User: The target is the MazG putative catalytic core domain-containing protein, an NTP pyrophosphohydrolase from Lacticaseibacillus paracasei.

Target sequence: MNGKEFEALLDDVKNQLKTIRMYANTGDDGNAHGYEDDLYWFVMNAIREKNMTMEQAKQLINESFKARDIDFSHWYE

Starting antibody Fv, numbered sequentially along each chain: VH: EVQLVESGGGLVKPGGSLKLSCAASGFEFADYKMSWVRQTPEKRLEWVAMITPDGDETYYPDSVKGRFTISRDNAKNTLYLQMSSLRSEDTAMYYCARNYPLKRLDYWGQGTLVTVSA VL: DIQMTQSPASQSASLGESVTITCLASQTVFNVLAWYQQKPGKSPQLLIYAADKLADGVPSRFSGSGSGTKFSFKISSLQAEDFVSYYCQQGDHFSWTFGGGTKLEIK

Predicted starting complex, target first:
Amino acid sequence: MNGKEFEALLDDVKNQLKTIRMYANTGDDGNAHGYEDDLYWFVMNAIREKNMTMEQAKQLINESFKARDIDFSHWYE
Amino acid sequence: EVQLVESGGGLVKPGGSLKLSCAASGFEFADYKMSWVRQTPEKRLEWVAMITPDGDETYYPDSVKGRFTISRDNAKNTLYLQMSSLRSEDTAMYYCARNYPLKRLDYWGQGTLVTVSA
Amino acid sequence: DIQMTQSPASQSASLGESVTITCLASQTVFNVLAWYQQKPGKSPQLLIYAADKLADGVPSRFSGSGSGTKFSFKISSLQAEDFVSYYCQQGDHFSWTFGGGTKLEIK
């Protein structure tokens, strides 16, 4: 995958993380969890449907895992 | 190429029922959340249903909750909307749309018209 | 539910001009806002997501801005094909709300 296309995907992940943080900061764990699930789906779908290198895939996965560090309930209730 | 084709619209009396279908092609249908969105004669757009990829969760606005049921058959790449207790305000063009993260509806069908009239 | 107030409901403009359309949310939607174009007889098409990100293949004369409760959509250097309808859209994770729409008409 060329660098411009990959940077657009990475930027999309960062914007999704921003949304998760915003909902978590207001205590809306239900929305934060929902957007977190969408983020992981986005990354898996990008790896499945786009022609990227293993290094690009690892970078995208690593960026998305920053969601695990956001302070909200990650448990299904 | 992503394609969504709705069918099943028509004329129905108030209190009646109708089932809409949406045939999907050009993408892995089973992997996507899907929605129905309607457009009234006044050109207002209203979301009416969403379903998760495996069909386990469904969501509706209060205006249709209890009357509309979204479902999917992933083996047939088909999305459904079962409508019952129809009212004149349900008259609209009904679109199926593919969901994408951050509230994107990135592909829409051409719509099927539902007219609810006495 | 979050209500979206879109203005104006209609606007006239000439080719080559710029126009701005506004959406106001009844409570914060952060940056989770999209803009759609609808040509007569056609379904809506996604133009902008996350307030300011262009969807694939969308010309750069379209732009979006804003966050929180106030959002703007701008078309620079209007082309003939741009004189159609536009809608904003947001929602929480489990709902979607659209603005009332703006019909752009040629002078």
């Amino acid at each position: 995958m060329n660098g411009k296309e990959f940077e657009a995907l990475l930027d999309d992940v960062k914007n999704q993380l921003k949304t998760i943080r915003m909902y978590a900061n207001t205590g809306d764990d239900g929305n934060a969890h929902g957007y977190e699930d969408d983020l992981y789906w986005f990354v898996m779908n990008a790896i499945r449907e786009k022609n990227m290198t293993m290094e690009q895939a690892k970078q995208l996965i690593n960026e998305s895992f920053k969601a695990r560090d956001i302070d909200f309930s990650h448990w299904y209730e | 190429e992503v394609q969504l084709v709705e069918s099943g619209g028509g004329l129905v009396k108030p209190g009646g029922s109708l089932k809409l279908s949406c045939a999907a092609s050009g993408f892995e249908f089973a992997d996507y959340k899907m929605s129905w969105v309607r457009q009234t004669p006044e050109k207002r757009l209203e979301w009416v249903a969403m379903i998760t990829p495996d069909g386990d969760e469904t969501y509706y606005p209060d205006s249709v909750k209890g009357r509309f049921t979204i479902s999917r058959d992933n083996a047939k790449n088909t999305l459904y909307l079962q409508m019952s207790s129809l009212r004149s305000e349900d008259t609209a063009m009904y679109y199926c749309a593919r969901n994408y993260p951050l509230k994107r509806l990135d592909y829409w069908g051409q719509g099927t018209l539902v007219t609810v009239s006495a | 539910d979050i209500q979206m107030t879109q203005s104006p409901a209609s606007q006239s403009a000439s080719l080559g001009e710029s126009v701005t359309i506004t959406c106001l949310a009844s409570q914060t939607v952060f940056n989770v806002l999209a803009w759609y174009q609808q040509k007569p007889g056609k379904s809506p098409q996604l133009l902008i997501y996350a307030a300011d990100k262009l969807a694939d293949g969308v010309p750069s004369r379209f732009s979006g801005s804003g966050s929180g409760t106030k959002f703007s959509f701008k078309i620079s250097s209007l082309q003939a094909e741009d004189f159609v309808s536009y809608y904003c859209q947001q929602g929480d994770h489990f709902s979607w709300t659209f603005g009332g729409g703006t019909k752009l008409e040629i002078k």

Advisor: Every structure and outcome here is computed, with no measured affinity behind it.

User: The first design combines heavy D31N and Y100R. D31 forms a salt bridge with target R48 and a backbone hydrogen bond to W41, while Y100 rests against target W41 and F42. What happens?

Advisor: The calculation strongly disfavors it and finds no reliable pose, so the starting antibody remains the working design. Removing the charge that pairs with R48 could hurt, as could putting arginine against an aromatic patch.

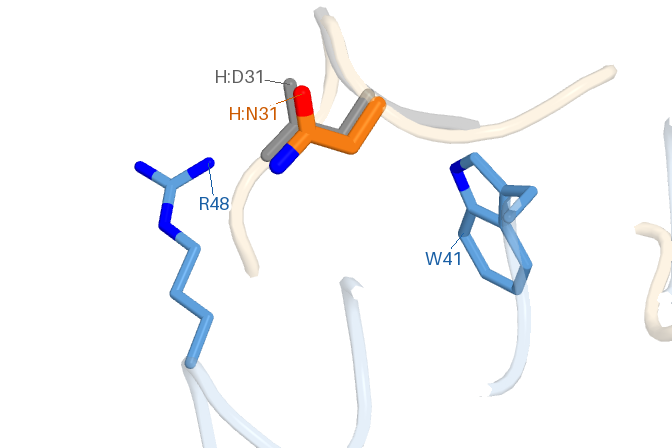
Heavy D31N, overlaid on the earlier pose near target W41 and R48, with the old side chain gray, the new one orange and target residues blue. Each close-up shows one of several predicted models, with close polar atoms joined by dashes; some don't hold up in repeat predictions, and the text doesn't count them.

User: What about heavy E28W with light F94Y? E28 pairs with target R48, and F94 only grazes target G30 and N31.

Advisor: This ranks higher and becomes the working design. W28 lies against target R48 and E49, Y94 makes no lasting contact, and light H93 gains a hydrogen bond to target N31. A broad ring may suit those long side chains better than an acid that could repel E49, though either replacement might contribute.

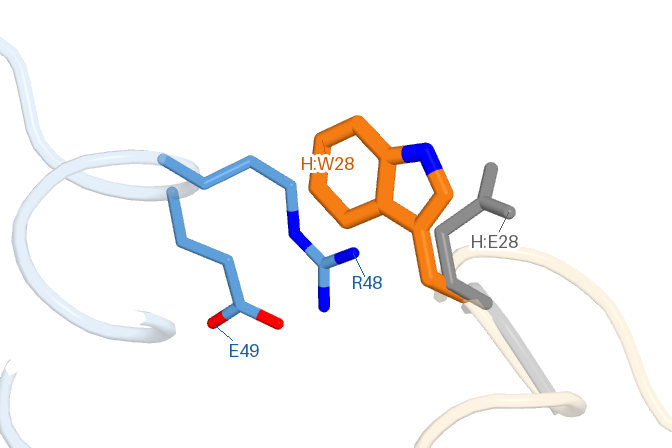
Heavy E28W beside target R48 and E49.

User: Next are heavy D31S and light Y49L. D31 holds target W41 and R48, and Y49, a framework residue, packs against and hydrogen-bonds to target D12.

Advisor: Predicted binding is weaker, so neither is kept. S31 preserves the backbone bond to W41 but offers R48 a hydrogen bond in place of a salt bridge. L49 hardly reaches D12. Both the acid's charge and the tyrosine's reach plausibly matter.

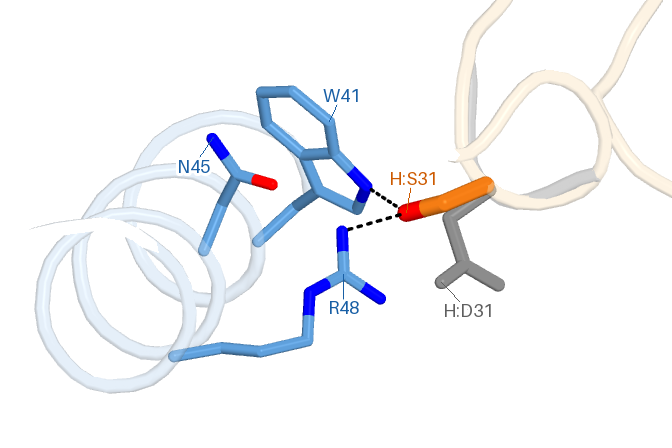
Heavy D31S with target W41, N45 and R48.

User: And heavy Y100L with light K53S? Y100 sits on target W41 and F42, and K53 forms a salt bridge with target D11.

Advisor: The pair ranks much higher, and both enter the working design. L100 touches W41, and S53 hydrogen-bonds to target N15. Neighbors gain packing too: heavy Y32 on target N45, heavy P101 on Q16 and light A50 on N15. Smaller side chains may let the surrounding loops settle closer, although the credit cannot be divided.

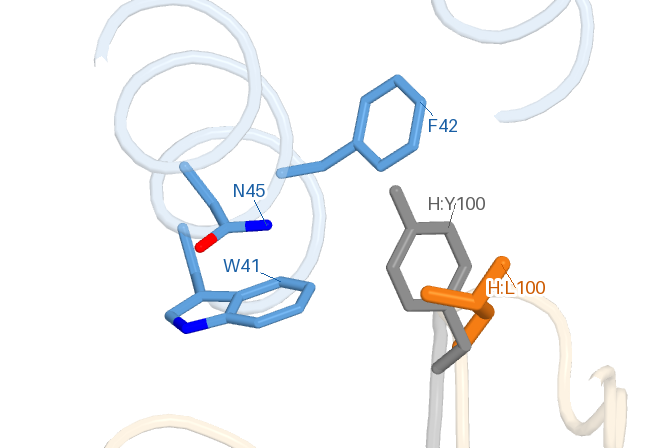
Heavy Y100L with target W41, F42 and N45.

User: How do heavy L102S and light S53H fare? L102 nestles among target N15, Q16, T19 and Y35, and S53 bonds to N15.

Advisor: They are predicted to be strongly deleterious and are dropped. S102 only brushes N15, Q16 and Y35. H53 bonds to target D11 and leans on N15, which light A50 no longer packs against. Serine probably leaves the leucine's space underfilled, and new hydrogen bonds elsewhere do not compensate.

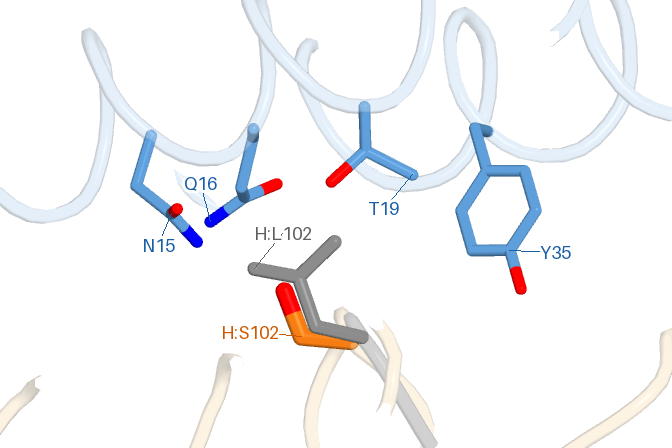
Heavy L102S among target N15, Q16, T19 and Y35.

User: Consider light F30Q and Y49H. F30 covers target M22, Y23 and T26, while Y49 lies against target D12 and N15.

Advisor: That design ranks lower, leaving the working design unchanged. Q30 keeps M22 and Y23 but loses T26, and H49 scarcely meets either partner. Both positions seem to benefit from the surface of a larger aromatic side chain.

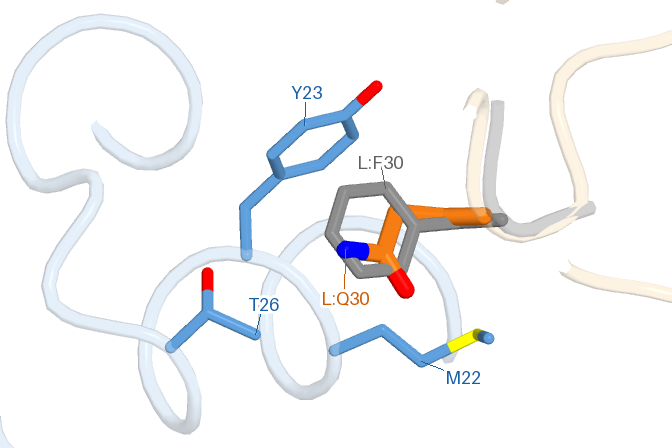
Light F30Q beside target M22, Y23 and T26.

User: What of heavy P101F with light N31H? P101 fits against target Q16, D38, W41 and F42. Light N31 hydrogen-bonds to target T19 and touches M22.

Advisor: Predicted binding is far weaker, with no trustworthy pose, and both are discarded. Phenylalanine may be too large for the proline's recess, and it removes a constraint on the CDR-H3 backbone. The histidine could also disturb the bond to T19.

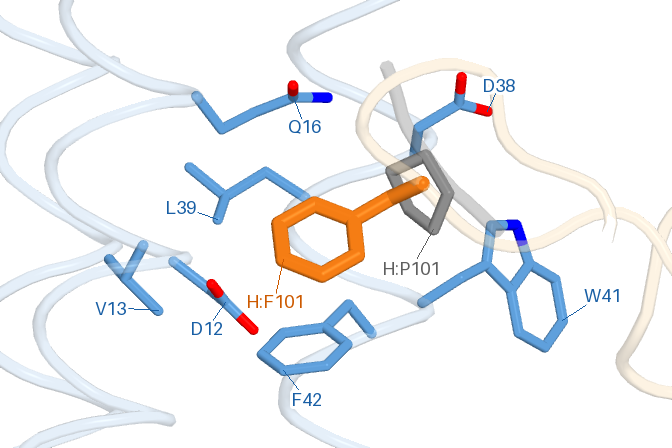
Heavy P101F with target D12, V13, Q16, D38, L39, W41 and F42.

User: Suppose heavy P101Q is paired with light F30Y. P101 occupies that same recess, and F30 spans target M22, Y23 and T26.

Advisor: The calculation disfavors this, so the working design stands. Y30 retains its packing and adds a hydrogen bond to T26. Q101 bonds to the backbone of target D38 but loses W41, as do heavy D31 and Y32. That retreat from W41 makes the glutamine the likelier cause.

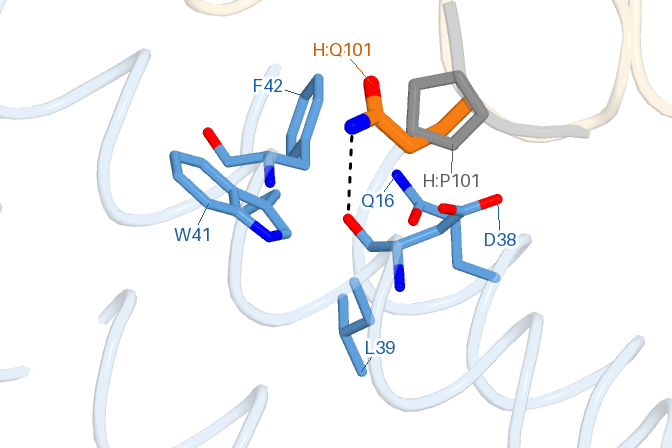
Heavy P101Q with target Q16, D38, L39, W41 and F42.

User: Now heavy R104Y and light F30L. R104 makes a salt bridge with target D12, and F30 contacts target M22, Y23 and T26.

Advisor: This ranks far lower and is set aside. No dependable pose emerges, so contacts cannot explain it. Tyrosine lacks the positive charge that suits D12, and leucine offers less flat surface than phenylalanine; either could matter.

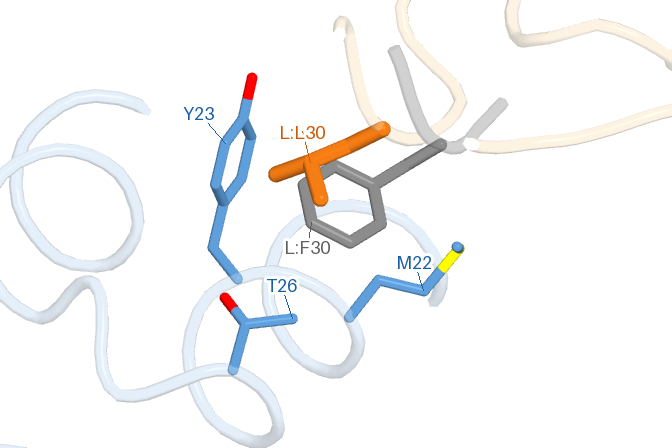
Light F30L near target M22, Y23 and T26.

User: What do heavy D31G and P101N do? D31 engages target R48 and W41, while P101 touches target Q16, D38, W41 and F42.

Advisor: Together they are strongly disfavored by the calculation, and neither stays. G31 makes only a backbone bond to target N45. N101 hydrogen-bonds to Q16 and the D38 backbone but leaves W41, which heavy Y32 and L100 also lose. Added polar bonds appear to be a poor exchange for W41 packing and the R48 salt bridge.

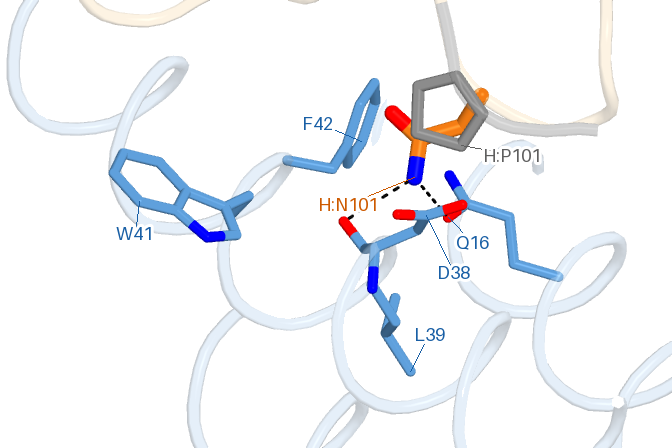
Heavy P101N with target Q16, D38, L39, W41 and F42.

User: Take heavy L102M with light S53K. L102 packs against target N15, Q16, T19 and Y35, and S53 hydrogen-bonds to N15.

Advisor: Predicted binding is much weaker, so leucine and serine remain. M102 loses N15. K53 restores the original salt bridge to target D11 and touches N15, but light A50 loses its packing there. Flexible methionine may fit less snugly than branched leucine, and a long residue at 53 may hold its loop away from the target.

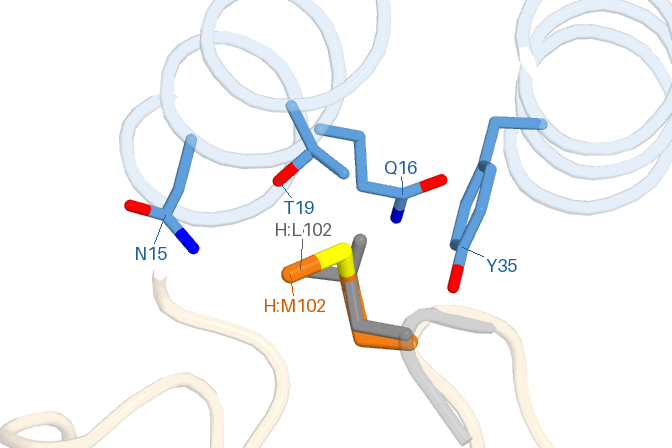
Heavy L102M among target N15, Q16, T19 and Y35.

User: How about heavy G55D and light D92A? Neither original residue has a persistent target contact.

Advisor: The pair is predicted to be beneficial and joins the working design. D55 stays clear of the target, and A92 just brushes target Y23 and Y35. Light Y49 gains a hydrogen bond to target N15, while light H93 loses its bond and packing with target N31. These contacts offer no clear explanation, though removing a charge beside aromatic rings might help.

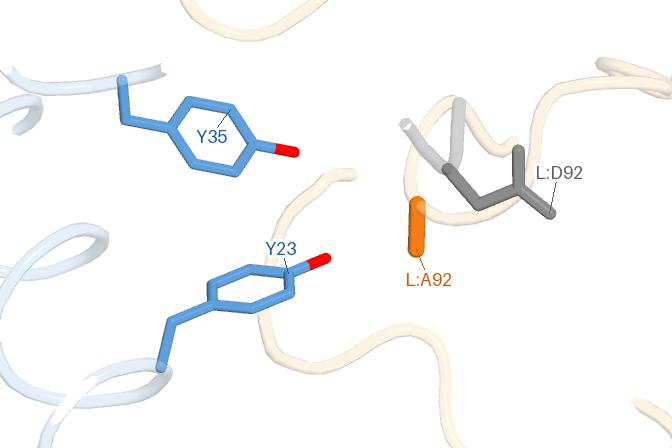
Light D92A near target Y23 and Y35.

User: Then heavy W28Q with light A92P? W28 lies across target R48 and E49, and A92 skims target Y23 and Y35.

Advisor: It ranks lower and is not adopted. Q28 reaches only R48, and P92 has no stable contact. Heavy K103 loses target Y35, and light Y49 loses its bond to N15. Glutamine covers less than tryptophan, while proline may reshape CDR-L3.

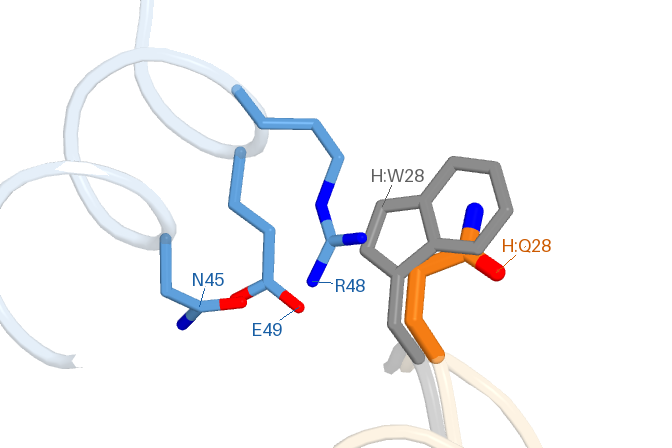
Heavy W28Q with target N45, R48 and E49.

User: What follows from heavy F27Y and K33P? F27 is at the fringe of target E49, and K33 forms a salt bridge with target D38.

Advisor: The combination is predicted to be deleterious, and the working design holds. Y27 remains marginal, while P33 gives up D38. Heavy Y32 loses target N45 and heavy L100 loses W41, despite a new salt bridge between light D52 and target K18. The lost charge pair, or backbone strain from proline, is a plausible cause.

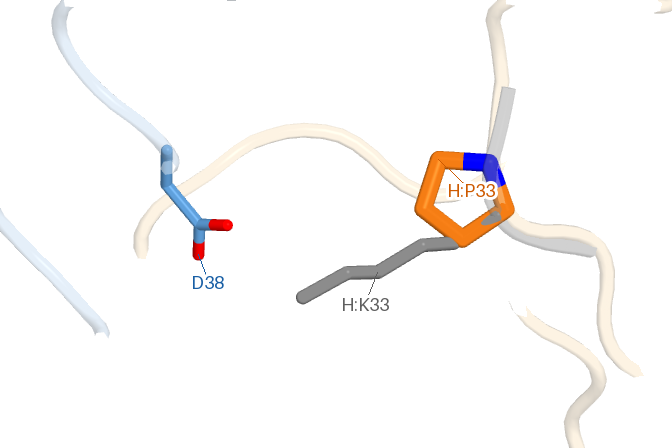
Heavy K33P near target D38.

User: And heavy W28E with L102Y? W28 covers target R48 and E49, and L102 sits among target N15, Q16, T19 and Y35.

Advisor: The calculation strongly disfavors them, yielding no credible pose, so both are dropped. E28 was compatible with a pose in the starting antibody, which points suspicion at tyrosine crowding the leucine's site.

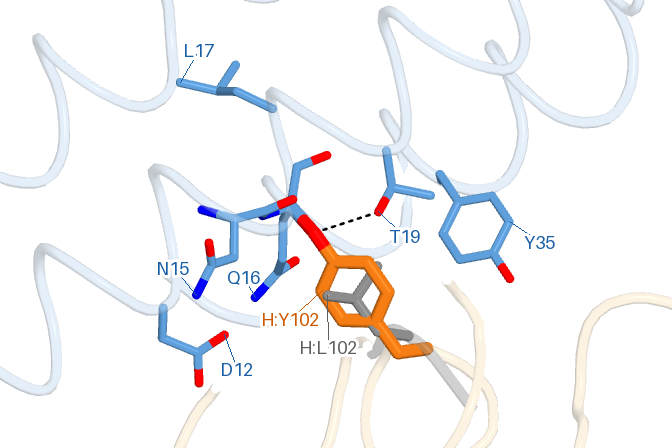
Heavy L102Y with target D12, N15, Q16, L17, T19 and Y35.

User: What about heavy K33R and light Y49R? K33 pairs with target D38, while Y49 packs on target D12 and N15 and hydrogen-bonds to N15.

Advisor: This design ranks much lower and is not carried forward. R33 keeps the D38 salt bridge. R49 pairs with D12 and bonds to the backbone of target A8, but abandons N15. Heavy L100, L102 and K103 lose target W41, N15 and Y35 respectively, and light D56 approaches the similarly charged target E5. The arginines may shift the antibody enough to outweigh their attraction to the acids.

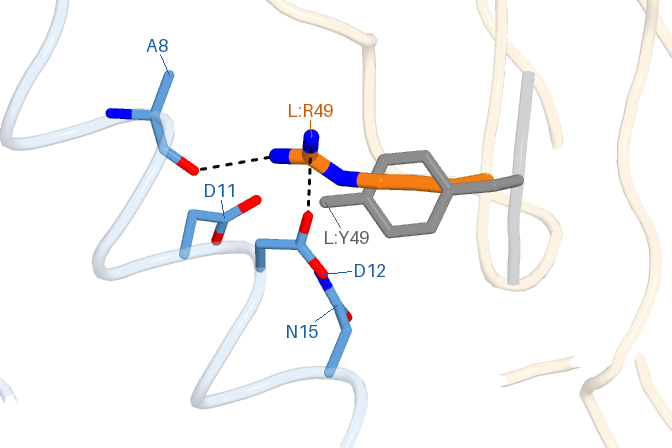
Light Y49R with target A8, D11, D12 and N15.

User: Which design is best overall?

Advisor: It is the working design, with heavy E28W, G55D and Y100L and light K53S, D92A and F94Y. It ranks far above the start and has a confidently predicted interface.

Final sequence: VH: EVQLVESGGGLVKPGGSLKLSCAASGFWFADYKMSWVRQTPEKRLEWVAMITPDDDETYYPDSVKGRFTISRDNAKNTLYLQMSSLRSEDTAMYYCARNLPLKRLDYWGQGTLVTVSA VL: DIQMTQSPASQSASLGESVTITCLASQTVFNVLAWYQQKPGKSPQLLIYAADSLADGVPSRFSGSGSGTKFSFKISSLQAEDFVSYYCQQGAHYSWTFGGGTKLEIK

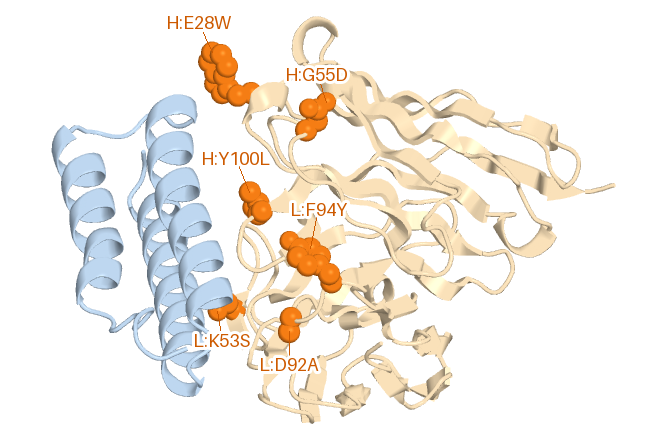
The final complex, with the target pale blue, the antibody pale orange and side chains that differ from the start as orange spheres.

User: What does this target want from a binder?

Advisor: The predictions favor compact, nonpolar CDR-H3 residues against its helices: heavy L100 on target W41, P101 among Q16, D38, W41 and F42, and L102 among N15, Q16, T19 and Y35. Around these they favor keeping the salt bridges from heavy D31 to target R48, K33 to D38 and R104 to D12.

Aromatics suit the flanks, with heavy W28 over target R48 and E49, light F30 over M22, Y23 and T26, and light Y49 against D12 and N15. Small light S53 appears to suit N15 better than a longer residue reaching for D11.

The calculations argue against bulky or polar replacements at heavy 101 and 102, neutralizing heavy 31, and trading packing on target W41 or N15 for extra hydrogen bonds or salt bridges. Because the replacements come in pairs, each single-position preference remains an inference.